Biochemist: The target, the glutaredoxin domain of rice monothiol glutaredoxin-S5, ends in its only tryptophan. What does an antibody Fv need to bind around it?

The target is: AAEVRRAVAESPVLVVGRRGCCLIHVVKRLLQGLGVNPAVHEVAGEAALKGVVPAGGEAAALPAVFVGGKLLGGLDRLMAVHISGELVPILKKAGALW

The starting Fv is: VH: QVQLVQSGAEVKKPGASVKVSCKASGYTFTNFPIHWVRQAPGQGLEWMGYINPGSGGTSYHQNFKDRVTMTRDTSISTAYMELSRLRSDDTAVYYCARPGLGPYGEYALDIWGQGTTVTVSS VL: DIVMSQSPSSLSASVGDRVTITCKSSQSLYLSYSNDNYLAWYQQKPGKSPKLLIYWASSRASGVPDRFSGSGSGTDFTLTISSLQPEDFATYYCQQSYKGATFGQGTKLEIK

Structure prediction before any mutation:
């Protein structure tokens, strides 16, 4: 949890995912296609997000994408924000995309 | 005091590689991107790309992507730019720079290194 | 690439003059989400590293004298020096940061 919290603070874009999960690569490729090279932090499971994300709901599911120190969501949320046209502006406001 | 200090001047032959270092001090190295900009004699500024030292992620300008590699060593707060297959028109002063305010920046380069002169001659 | 064109390429002016330098981008630099224009101005003296003057088109960087101001939006931007001083002899560059970071070709300001 402390390592994840530090990684979130140090990275404009961070993908936290379960070790060996193929969805990490899907998320990474989507972001790289936009010109962002995200940090990737692999964990054993969702317990690593304890104290990093708000409690409750499915908001803590892996993979989890953080932008500008805040939880954006998982792959489904990332795709929704991208399709709505909000993802690039969010990335730029966070300093993640020059 | 926030500071970027670069390695010394280099003289290289065509076909060689050069690796320029940029040591950061006075701030948390992993919180700010490091950009590289070069300037040929009598010419303007040419942006080469940047690295995010926290993640190691990079973005390169199209003109350099086949020959440039940007890396860093977080244990000594140092960024590196390596340019391979050097040509005489790669003779330039190479600068490292970072944004001035906050880890997510004002999208402008406020802190600059002193520059490293690289001369490529046969 | 977003192309940045500066005008003029060089100019001469006297101490005390009002000087304007223009910069035009091939694409809009305005992002409505943040209400910002991704345009900066730099000063560079011979043998020295560039110095940031203006960011977000019109915000003055720390320590930059009040005589320097930036204006404009979208594709057309202007740097103004309201009363030219001898130390303002330099080359000036605009830079977009909307997509990557590209510089204008520079404007050399000679004082006479």
């Amino acid at each position: 949890a402390a390592e994840v919290r530090r990684a979130v603070a140090e990275s404009p874009v961070l993908v936290v995912g379960r070790r060996g999960c193929c969805l990490i690569h899907v998320v990474k490729r989507l972001l790289q296609g936009l010109g962002v090279n995200p940090a990737v932090h692999e964990v054993a499971g969702e317990a690593a997000l304890k104290g990093v994300v708000p409690a409750g709901g499915e908001a803590a599911a892996l993979p989890a994408v953080f932008v500008g120190g805040k939880l954006l969501g998982g792959l489904d949320r990332l795709m929704a924000v991208h399709i709505s046209g909000e993802l690039v502006p969010i990335l730029k406001k966070a300093g993640a995309l020059w | 005091q926030v500071q970027l200090v670069q390695s010394g001047a280099e003289v290289k032959k065509p076909g060689a590689s050069v690796k320029v270092s940029c040591k950061a001090s006075g701030y948390t190295f992993t919180n700010f991107p490091i950009h590289w900009v070069r300037q040929a004699p009598g010419q303007g500024l040419e942006w080469m790309g940047y690295i995010n030292p926290g993640s190691g992620g990079t973005s390169y300008h199209q003109n350099f992507k086949d020959r440039v590699t940007m890396t860093r060593d977080t244990s000594i707060s140092t960024a590196y730019m390596e340019l391979s297959r050097l040509r005489s028109d790669d003779t330039a002063v190479y600068y490292c720079a970072r944004p001035g305010l906050g880890p997510y920046g004002e999208y402008a380069l406020d802190i600059w290194g002193q520059g490293t002169t690289v001369t490529v001659s046969s | 690439d977003i192309v940045m064109s500066q005008s003029p390429s060089s100019l001469s002016a006297s101490v005390g003059d009002r000087v304007t330098i223009t910069c035009k981008s091939s694409q809009s630099l305005y992002l409505s989400y943040s209400n910002d224009n991704y345009l900066a101005w730099y000063q560079q003296k011979p043998g020295k590293s560039p110095k940031l003057l203006i960011y977000w088109a019109s915000s003055r960087a720390s320590g930059v004298p009040d005589r320097f101001s930036g204006s404009g939006s979208g594709t057309d931007f202007t740097l103004t020096i309201s009363s030219l001083q001898p130390e303002d002899f330099a080359t000036y560059y605009c830079q977009q940061s909307y997509k990557g970071a590209t510089f204008g070709q520079g404007t050399k300001l000679e004082i006479k």

Structural biologist: Every structure and binding outcome here is computed, with nothing measured at the bench. Numbering runs sequentially along each chain. HC and LC mark the antibody's heavy and light chains.

Biochemist: Is it correct that LC Tyr98 to Glu, in CDR-L3, outperforms the start?

Structural biologist: No, it is predicted to underperform. Neither version docks convincingly, so contacts cannot explain why. The start remains the reference, our best design so far.

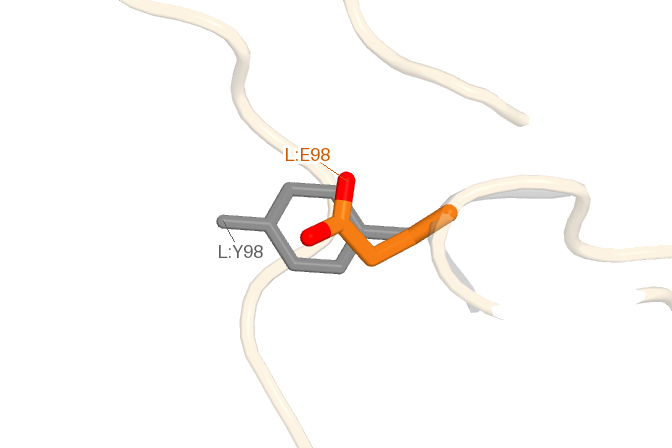
LC Tyr98 to Glu, with the old binder overlaid on the new pose, the old side chain gray and the new orange; target residues, otherwise blue, are too distant to appear. Dashes in these pictures mark polar contacts in a single prediction; the text counts only contacts that most of the models share.

Biochemist: Does the Fv bind better with HC Tyr107 to Ser, in CDR-H3?

Structural biologist: Yes, predicted binding improves, and this becomes the reference. A defined complex emerges, with the serine hydrogen-bonding to the backbone of target Lys92. The tyrosine may be too bulky to let the loop settle there.

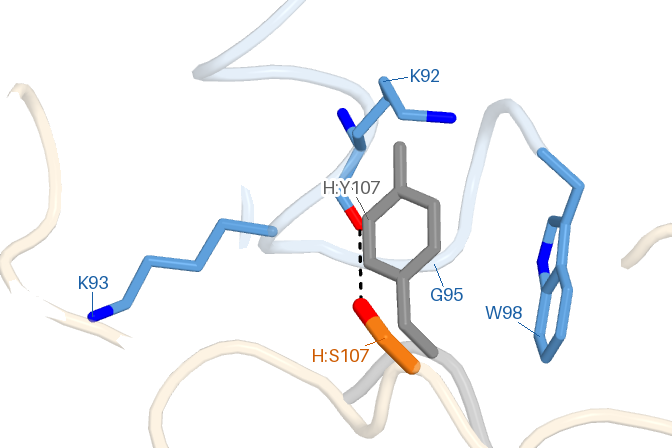
HC Tyr107 to Ser, with the old binder overlaid on the new pose, beside target Lys92, Lys93, Gly95 and Trp98.

Biochemist: Tighter or looser after LC Leu31 to Glu, in CDR-L1?

Structural biologist: Tighter, by prediction, so it is carried forward. Both side chains rest against target Pro89. LC Tyr38 gains a hydrogen bond to the target's Lys93 backbone, while HC Ser107 loses its bond. A negative charge may suit the nearby target lysines, though this glutamate shows no salt bridge.

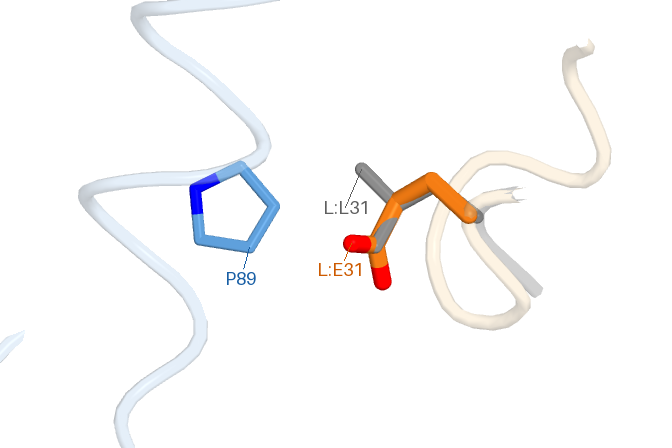
LC Leu31 to Glu beside target Pro89.

Biochemist: Is binding better after returning HC Ser107 to Tyr, or not?

Structural biologist: It's predicted to be far worse. Serine only grazes target Lys92, Lys93, Gly95 and Trp98, yet tyrosine leaves no reliable binding mode. That again suggests limited room, and serine stays.

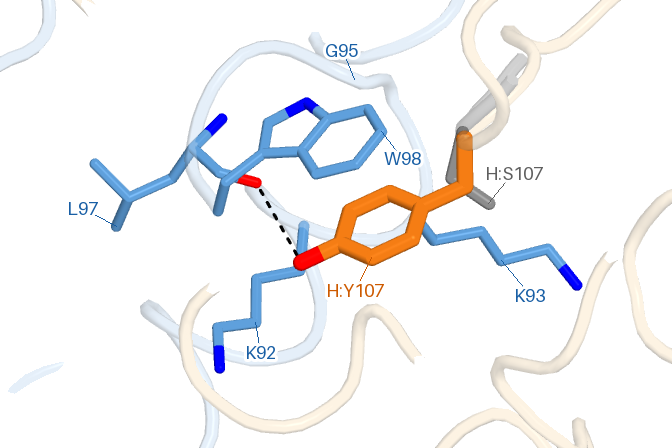
HC Ser107 to Tyr among target Lys92, Lys93, Gly95, Leu97 and Trp98.

Biochemist: What is expected of HC Tyr50 to Leu, in CDR-H2?

Structural biologist: Likely weaker binding than the reference, despite new contacts elsewhere. Both residues lie against target Trp98, but a flat aromatic ring probably fits the indole better than a branched aliphatic chain does.

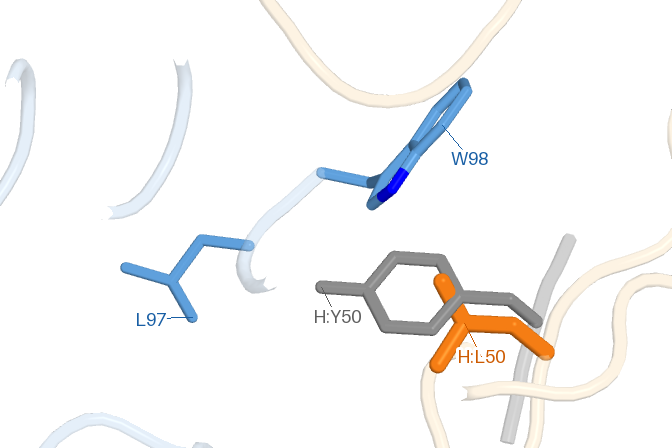
HC Tyr50 to Leu beside target Leu97 and Trp98.

Biochemist: Would it be fair to say LC Tyr33 to His, in CDR-L1, beats the reference?

Structural biologist: No, they are predicted to be on par, so tyrosine stays. The smaller ring keeps contact with target Glu86 and Pro89 but loses Ile90. New HC hydrogen bonds to target Glu10, Gly69 and Lys70 may compensate.

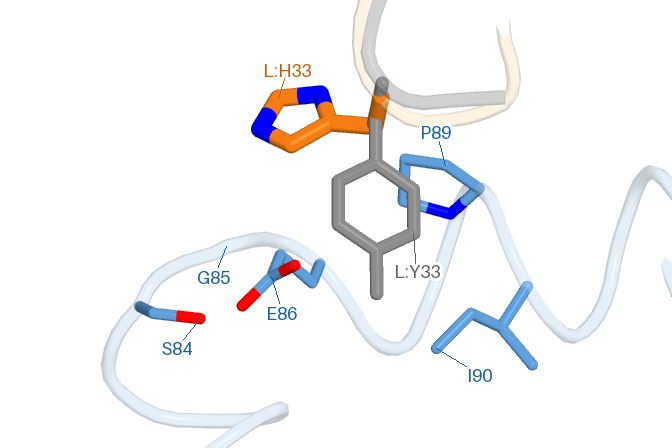
LC Tyr33 to His near target Glu86, Pro89 and Ile90.

Biochemist: Does HC Asn31 to Gly, in CDR-H1, improve binding?

Structural biologist: No, modelled binding is worse. Asparagine hydrogen-bonds to target Ser11, whereas glycine merely brushes Pro12 and Asn37. Other contacts form, but removing the side chain may cost useful surface or make the loop too flexible.

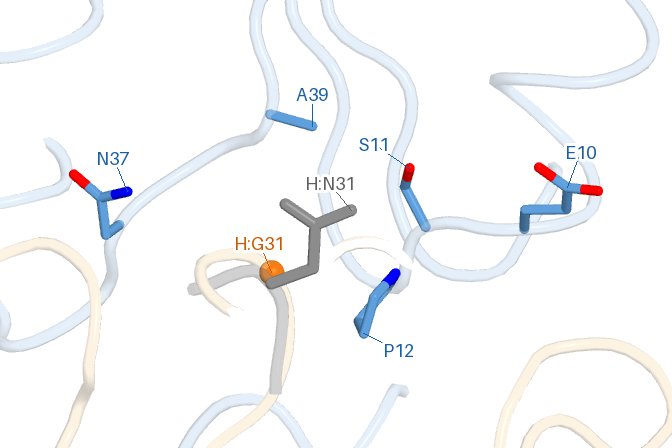
HC Asn31 to Gly near target Ser11, Pro12 and Asn37.

Biochemist: Tighter or looser with HC Asn52 to His, in CDR-H2?

Structural biologist: Neither, really, in the prediction, and the reference stands. Asparagine hydrogen-bonds to the backbone of target Gly35. Histidine instead leans on target Gly35 and Val36 and bonds to the Ala96 backbone, apparently an even trade.

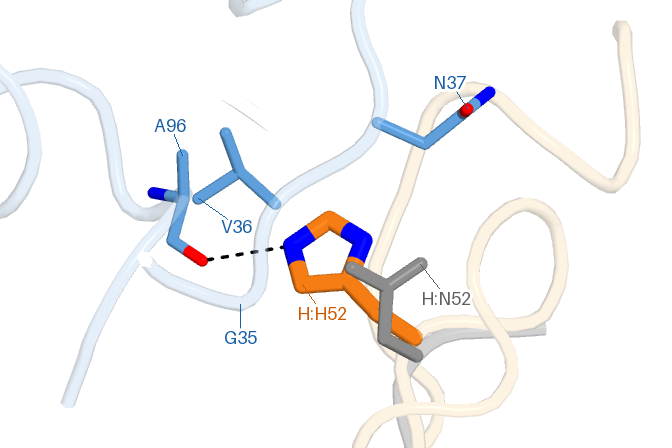
HC Asn52 to His among target Gly35, Val36, Asn37 and Ala96.

Biochemist: Is binding better after HC His35 to Leu, in CDR-H1, or not?

Structural biologist: Not better; computed binding is about the same, so histidine stays. It both touches and hydrogen-bonds to target Trp98. Leucine keeps only the packing, while HC Pro33 closes in on target Ala96 and Trp98. Nonpolar contact seems able to replace that bond.

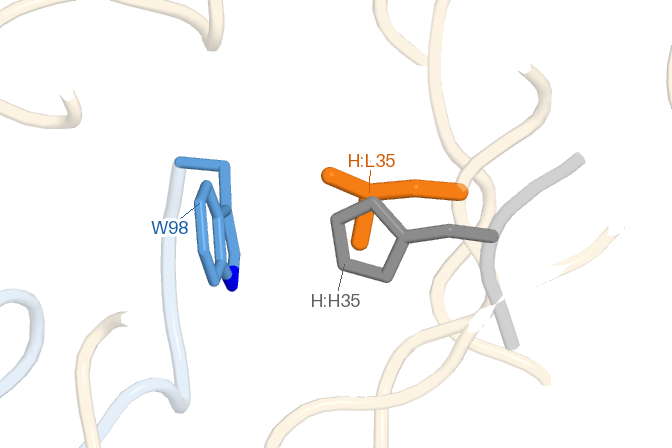
HC His35 to Leu beside target Trp98.

Biochemist: What should we expect from combining HC Tyr50 to Phe, HC Tyr104 to Thr and LC Tyr38 to Arg?

Structural biologist: Likely much weaker binding, with no dependable docking. In the reference, these tyrosines meet target Trp98, Lys70 and the Lys92–Lys93 pair, respectively. Arginine in CDR-L1 could repel that pair, but its effect cannot be separated from the others.

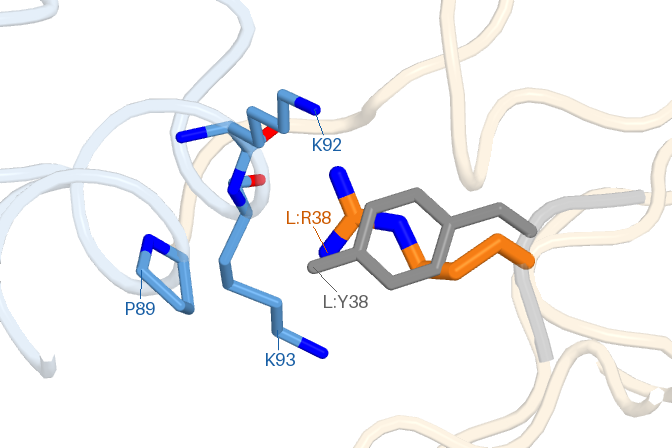
LC Tyr38 to Arg near target Pro89, Lys92 and Lys93.

Biochemist: Is it correct that HC Phe32 to Met, HC Gly105 to Met and LC Ser34 to Gln together outperform the reference?

Structural biologist: No, they are predicted to underperform. HC Met32 keeps the contact with target Pro12. HC Met105 spreads across target Ala9 through Pro12, Gly68 and Ala94, and LC Gln34 across Pro89, Ile90 and Lys93, where their small predecessors made only glancing contact. However, HC Leu101 leaves target Glu10, so the added bulk may displace useful interactions.

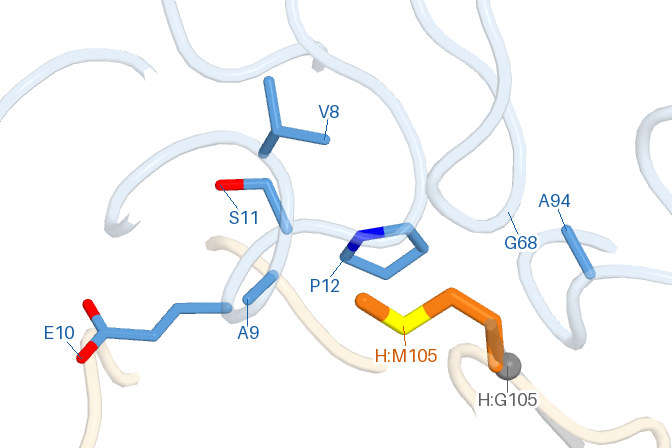
HC Gly105 to Met near target Ala9, Glu10, Ser11, Pro12, Gly68 and Ala94.

Biochemist: Does it bind better with HC Ala108 to Thr, in CDR-H3?

Structural biologist: No, about the same by prediction, and alanine stays. Either residue only skims target Trp98, so the added hydroxyl and methyl probably have little to do.

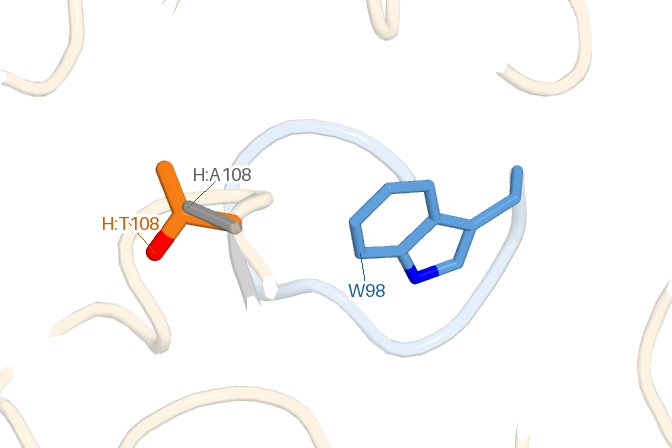
HC Ala108 to Thr beside target Trp98.

Biochemist: Tighter or looser after HC Asn31 to Phe?

Structural biologist: Neither, as modelled, so it is not adopted. The hydrogen bond to target Ser11 gives way to ring contacts with Pro38 and Ala39. Given the glycine result, having a side chain here may matter more than that particular bond.

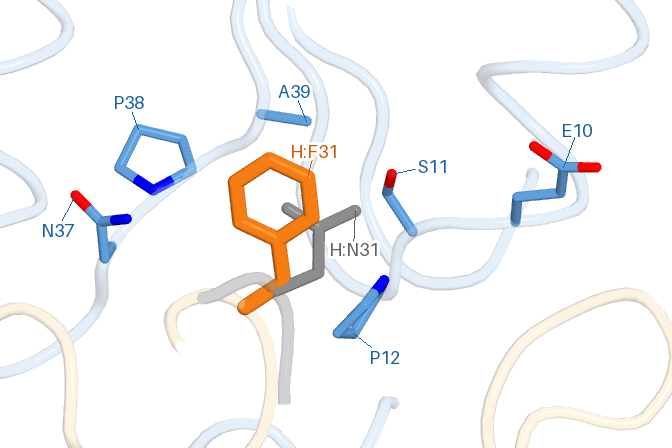
HC Asn31 to Phe near target Ser11, Pro38 and Ala39.

Biochemist: Is binding better or not with HC Pro33 to Phe, HC Pro99 to Glu and HC Glu106 to Gln?

Structural biologist: It's predicted to be far worse, and no credible complex forms. In the reference, HC Pro33 sits lightly by target Trp98, HC Pro99 presses against it, and HC Glu106 pairs backbones with target Gly95. Bulk or charge beside the indole could be disruptive, as could losing two rigid prolines, but no single cause is isolated.

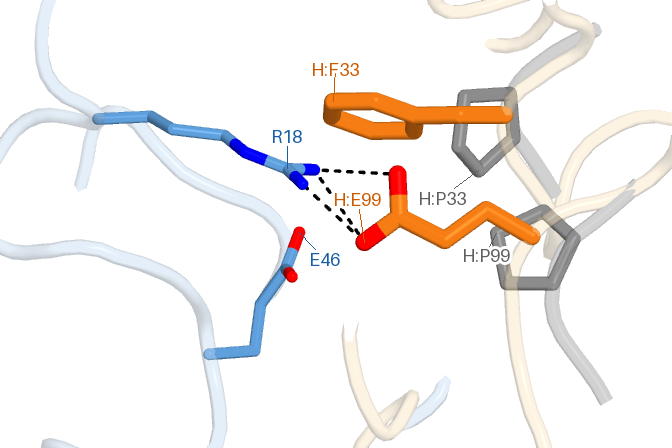
HC Pro33 to Phe and HC Pro99 to Glu, with the old binder overlaid on the new pose, near target Arg18 and Glu46.

Biochemist: What is the outlook for HC Leu101 to Lys with LC Glu31 to Leu and LC Tyr33 to Asn?

Structural biologist: Binding is likely much impaired. HC Leu101 lies against target Glu10, which lysine hardly reaches despite its opposite charge. Both LC positions still touch target Pro89, but asparagine loses Glu86 and Ile90. This design also undoes the earlier favorable glutamate substitution, so all three may contribute.

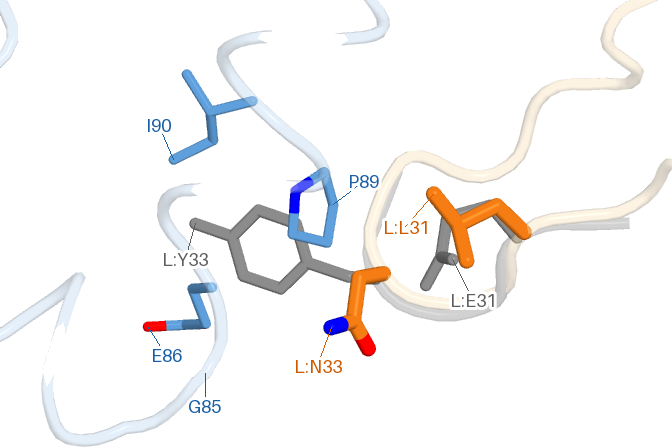
LC Tyr33 to Asn and LC Glu31 to Leu near target Gly85, Glu86, Pro89 and Ile90.

Biochemist: Can we say that HC Ser107 to Tyr, LC Glu31 to Ile and LC Tyr33 to Asn together beat the reference?

Structural biologist: No, predicted binding falls far below it. The docking becomes too uncertain to say what survives of the contacts around target Pro89. HC Tyr107 has that effect alone, so this tells us little about the LC substitutions.

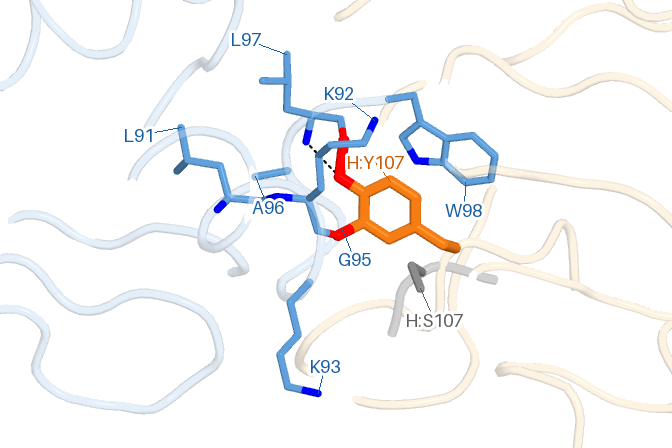
HC Ser107 to Tyr near target Lys92, Lys93, Gly95 and Trp98.

Biochemist: Does it bind better with HC Tyr104 to Pro, HC Glu106 to Ile and LC Ser34 to Thr?

Structural biologist: Yes, far better in the prediction, making this the reference. In CDR-H3, proline nestles against target Ala9, Gly68 and Gly69, whereas tyrosine lay on Lys70. With isoleucine, the backbone hydrogen bond shifts from target Gly95 to Ala94. In CDR-L1, threonine meets target Pro89 and Lys93, where serine only grazed the lysine.

HC Ser107 and LC Tyr38 also gain bonds to the target backbone at Lys93 and Pro89, respectively. Proline may stiffen the loop into a closer fit, though the credit belongs to the three together.

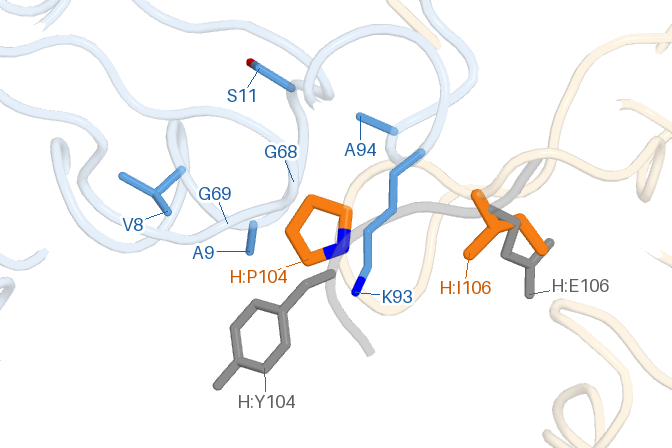
HC Tyr104 to Pro and HC Glu106 to Ile near target Ala9, Gly68, Gly69, Lys93 and Ala94.

Biochemist: Tighter or looser after HC His35 to Met?

Structural biologist: Neither, by prediction, so the reference holds. Like leucine, methionine gives up the hydrogen bond to target Trp98 but stays against its ring, again suggesting that packing suffices.

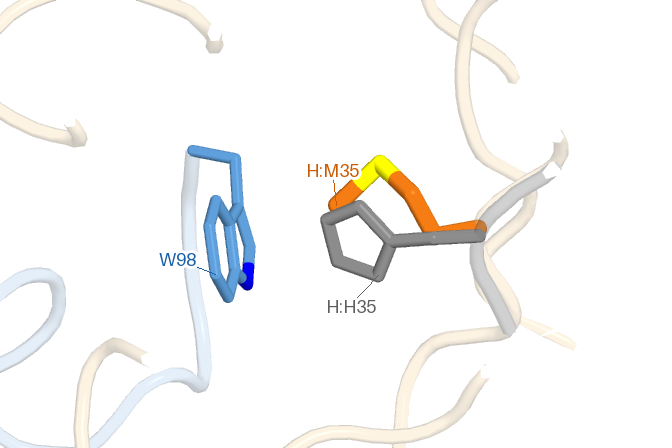
HC His35 to Met beside target Trp98.

Biochemist: Is binding better after HC Ser107 to His, LC Tyr38 to Asp and LC Tyr98 to Leu, or not?

Structural biologist: It's expected to be worse. Histidine trades serine's backbone bond with target Lys93 for one to Leu97, and touches Lys92, Lys93 and Trp98. The short aspartate loses the tyrosine's hold on target Pro89, Lys92 and Lys93, while LC Leu98 keeps its backbone bond to target Lys92. HC Pro104 also slips off target Ala9 and Gly68. The losses plausibly outweigh the gains, though the substitutions cannot be judged separately.

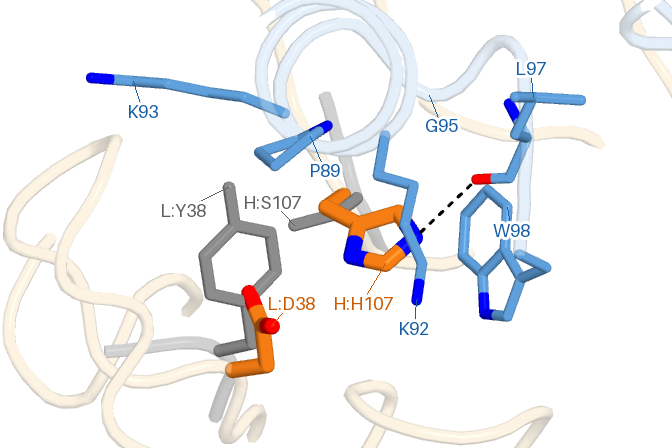
HC Ser107 to His and LC Tyr38 to Asp near target Pro89, Lys92, Lys93, Leu97 and Trp98.

Biochemist: Which design ranks highest overall?

Structural biologist: The one carrying HC Tyr104 to Pro, HC Glu106 to Ile, HC Tyr107 to Ser, LC Leu31 to Glu and LC Ser34 to Thr. It is predicted to bind far better than the start, through a confidently modelled interface.

Its sequence is: VH: QVQLVQSGAEVKKPGASVKVSCKASGYTFTNFPIHWVRQAPGQGLEWMGYINPGSGGTSYHQNFKDRVTMTRDTSISTAYMELSRLRSDDTAVYYCARPGLGPPGISALDIWGQGTTVTVSS VL: DIVMSQSPSSLSASVGDRVTITCKSSQSLYESYTNDNYLAWYQQKPGKSPKLLIYWASSRASGVPDRFSGSGSGTDFTLTISSLQPEDFATYYCQQSYKGATFGQGTKLEIK

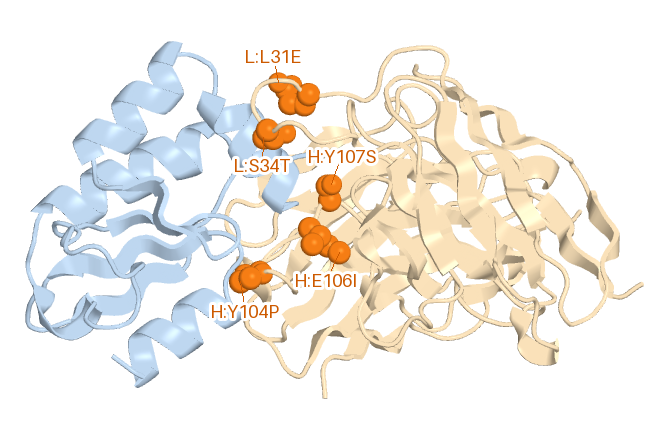
The whole final complex, with the target pale blue, the binder pale orange and side chains that differ from the start as orange spheres.

Biochemist: So what does this target want from a binder?

Structural biologist: The predictions favor a largely nonpolar pocket for target Trp98, lined by HC His35, Tyr50, Pro99 and Leu109 with LC Ser97 and Ala101. HC position 50 prefers tyrosine to leucine, while HC position 35 accepts leucine or methionine.

They also favor a CDR-H3 that hugs the target backbone. HC Pro104 sits on target Gly68 and Gly69, HC Leu101 covers target Glu10, and HC Ile106 and the small HC Ser107 pair backbones with target Ala94 and Lys93. Along the target helix from Glu86 to Lys93, the favored arrangement has rings at LC positions 33 and 38, LC Glu31 and Thr34 against target Pro89, and LC Trp56 and a salt-bridging LC Asp36 on target Lys93.

Above all, they disfavor tyrosine at HC position 107, and glycine at HC position 31 also costs predicted binding. Combined substitutions suggest, less firmly, avoiding bulk and charge in the tryptophan pocket or a charged replacement for LC Tyr38. Extra contact alone is no assurance of better predicted binding.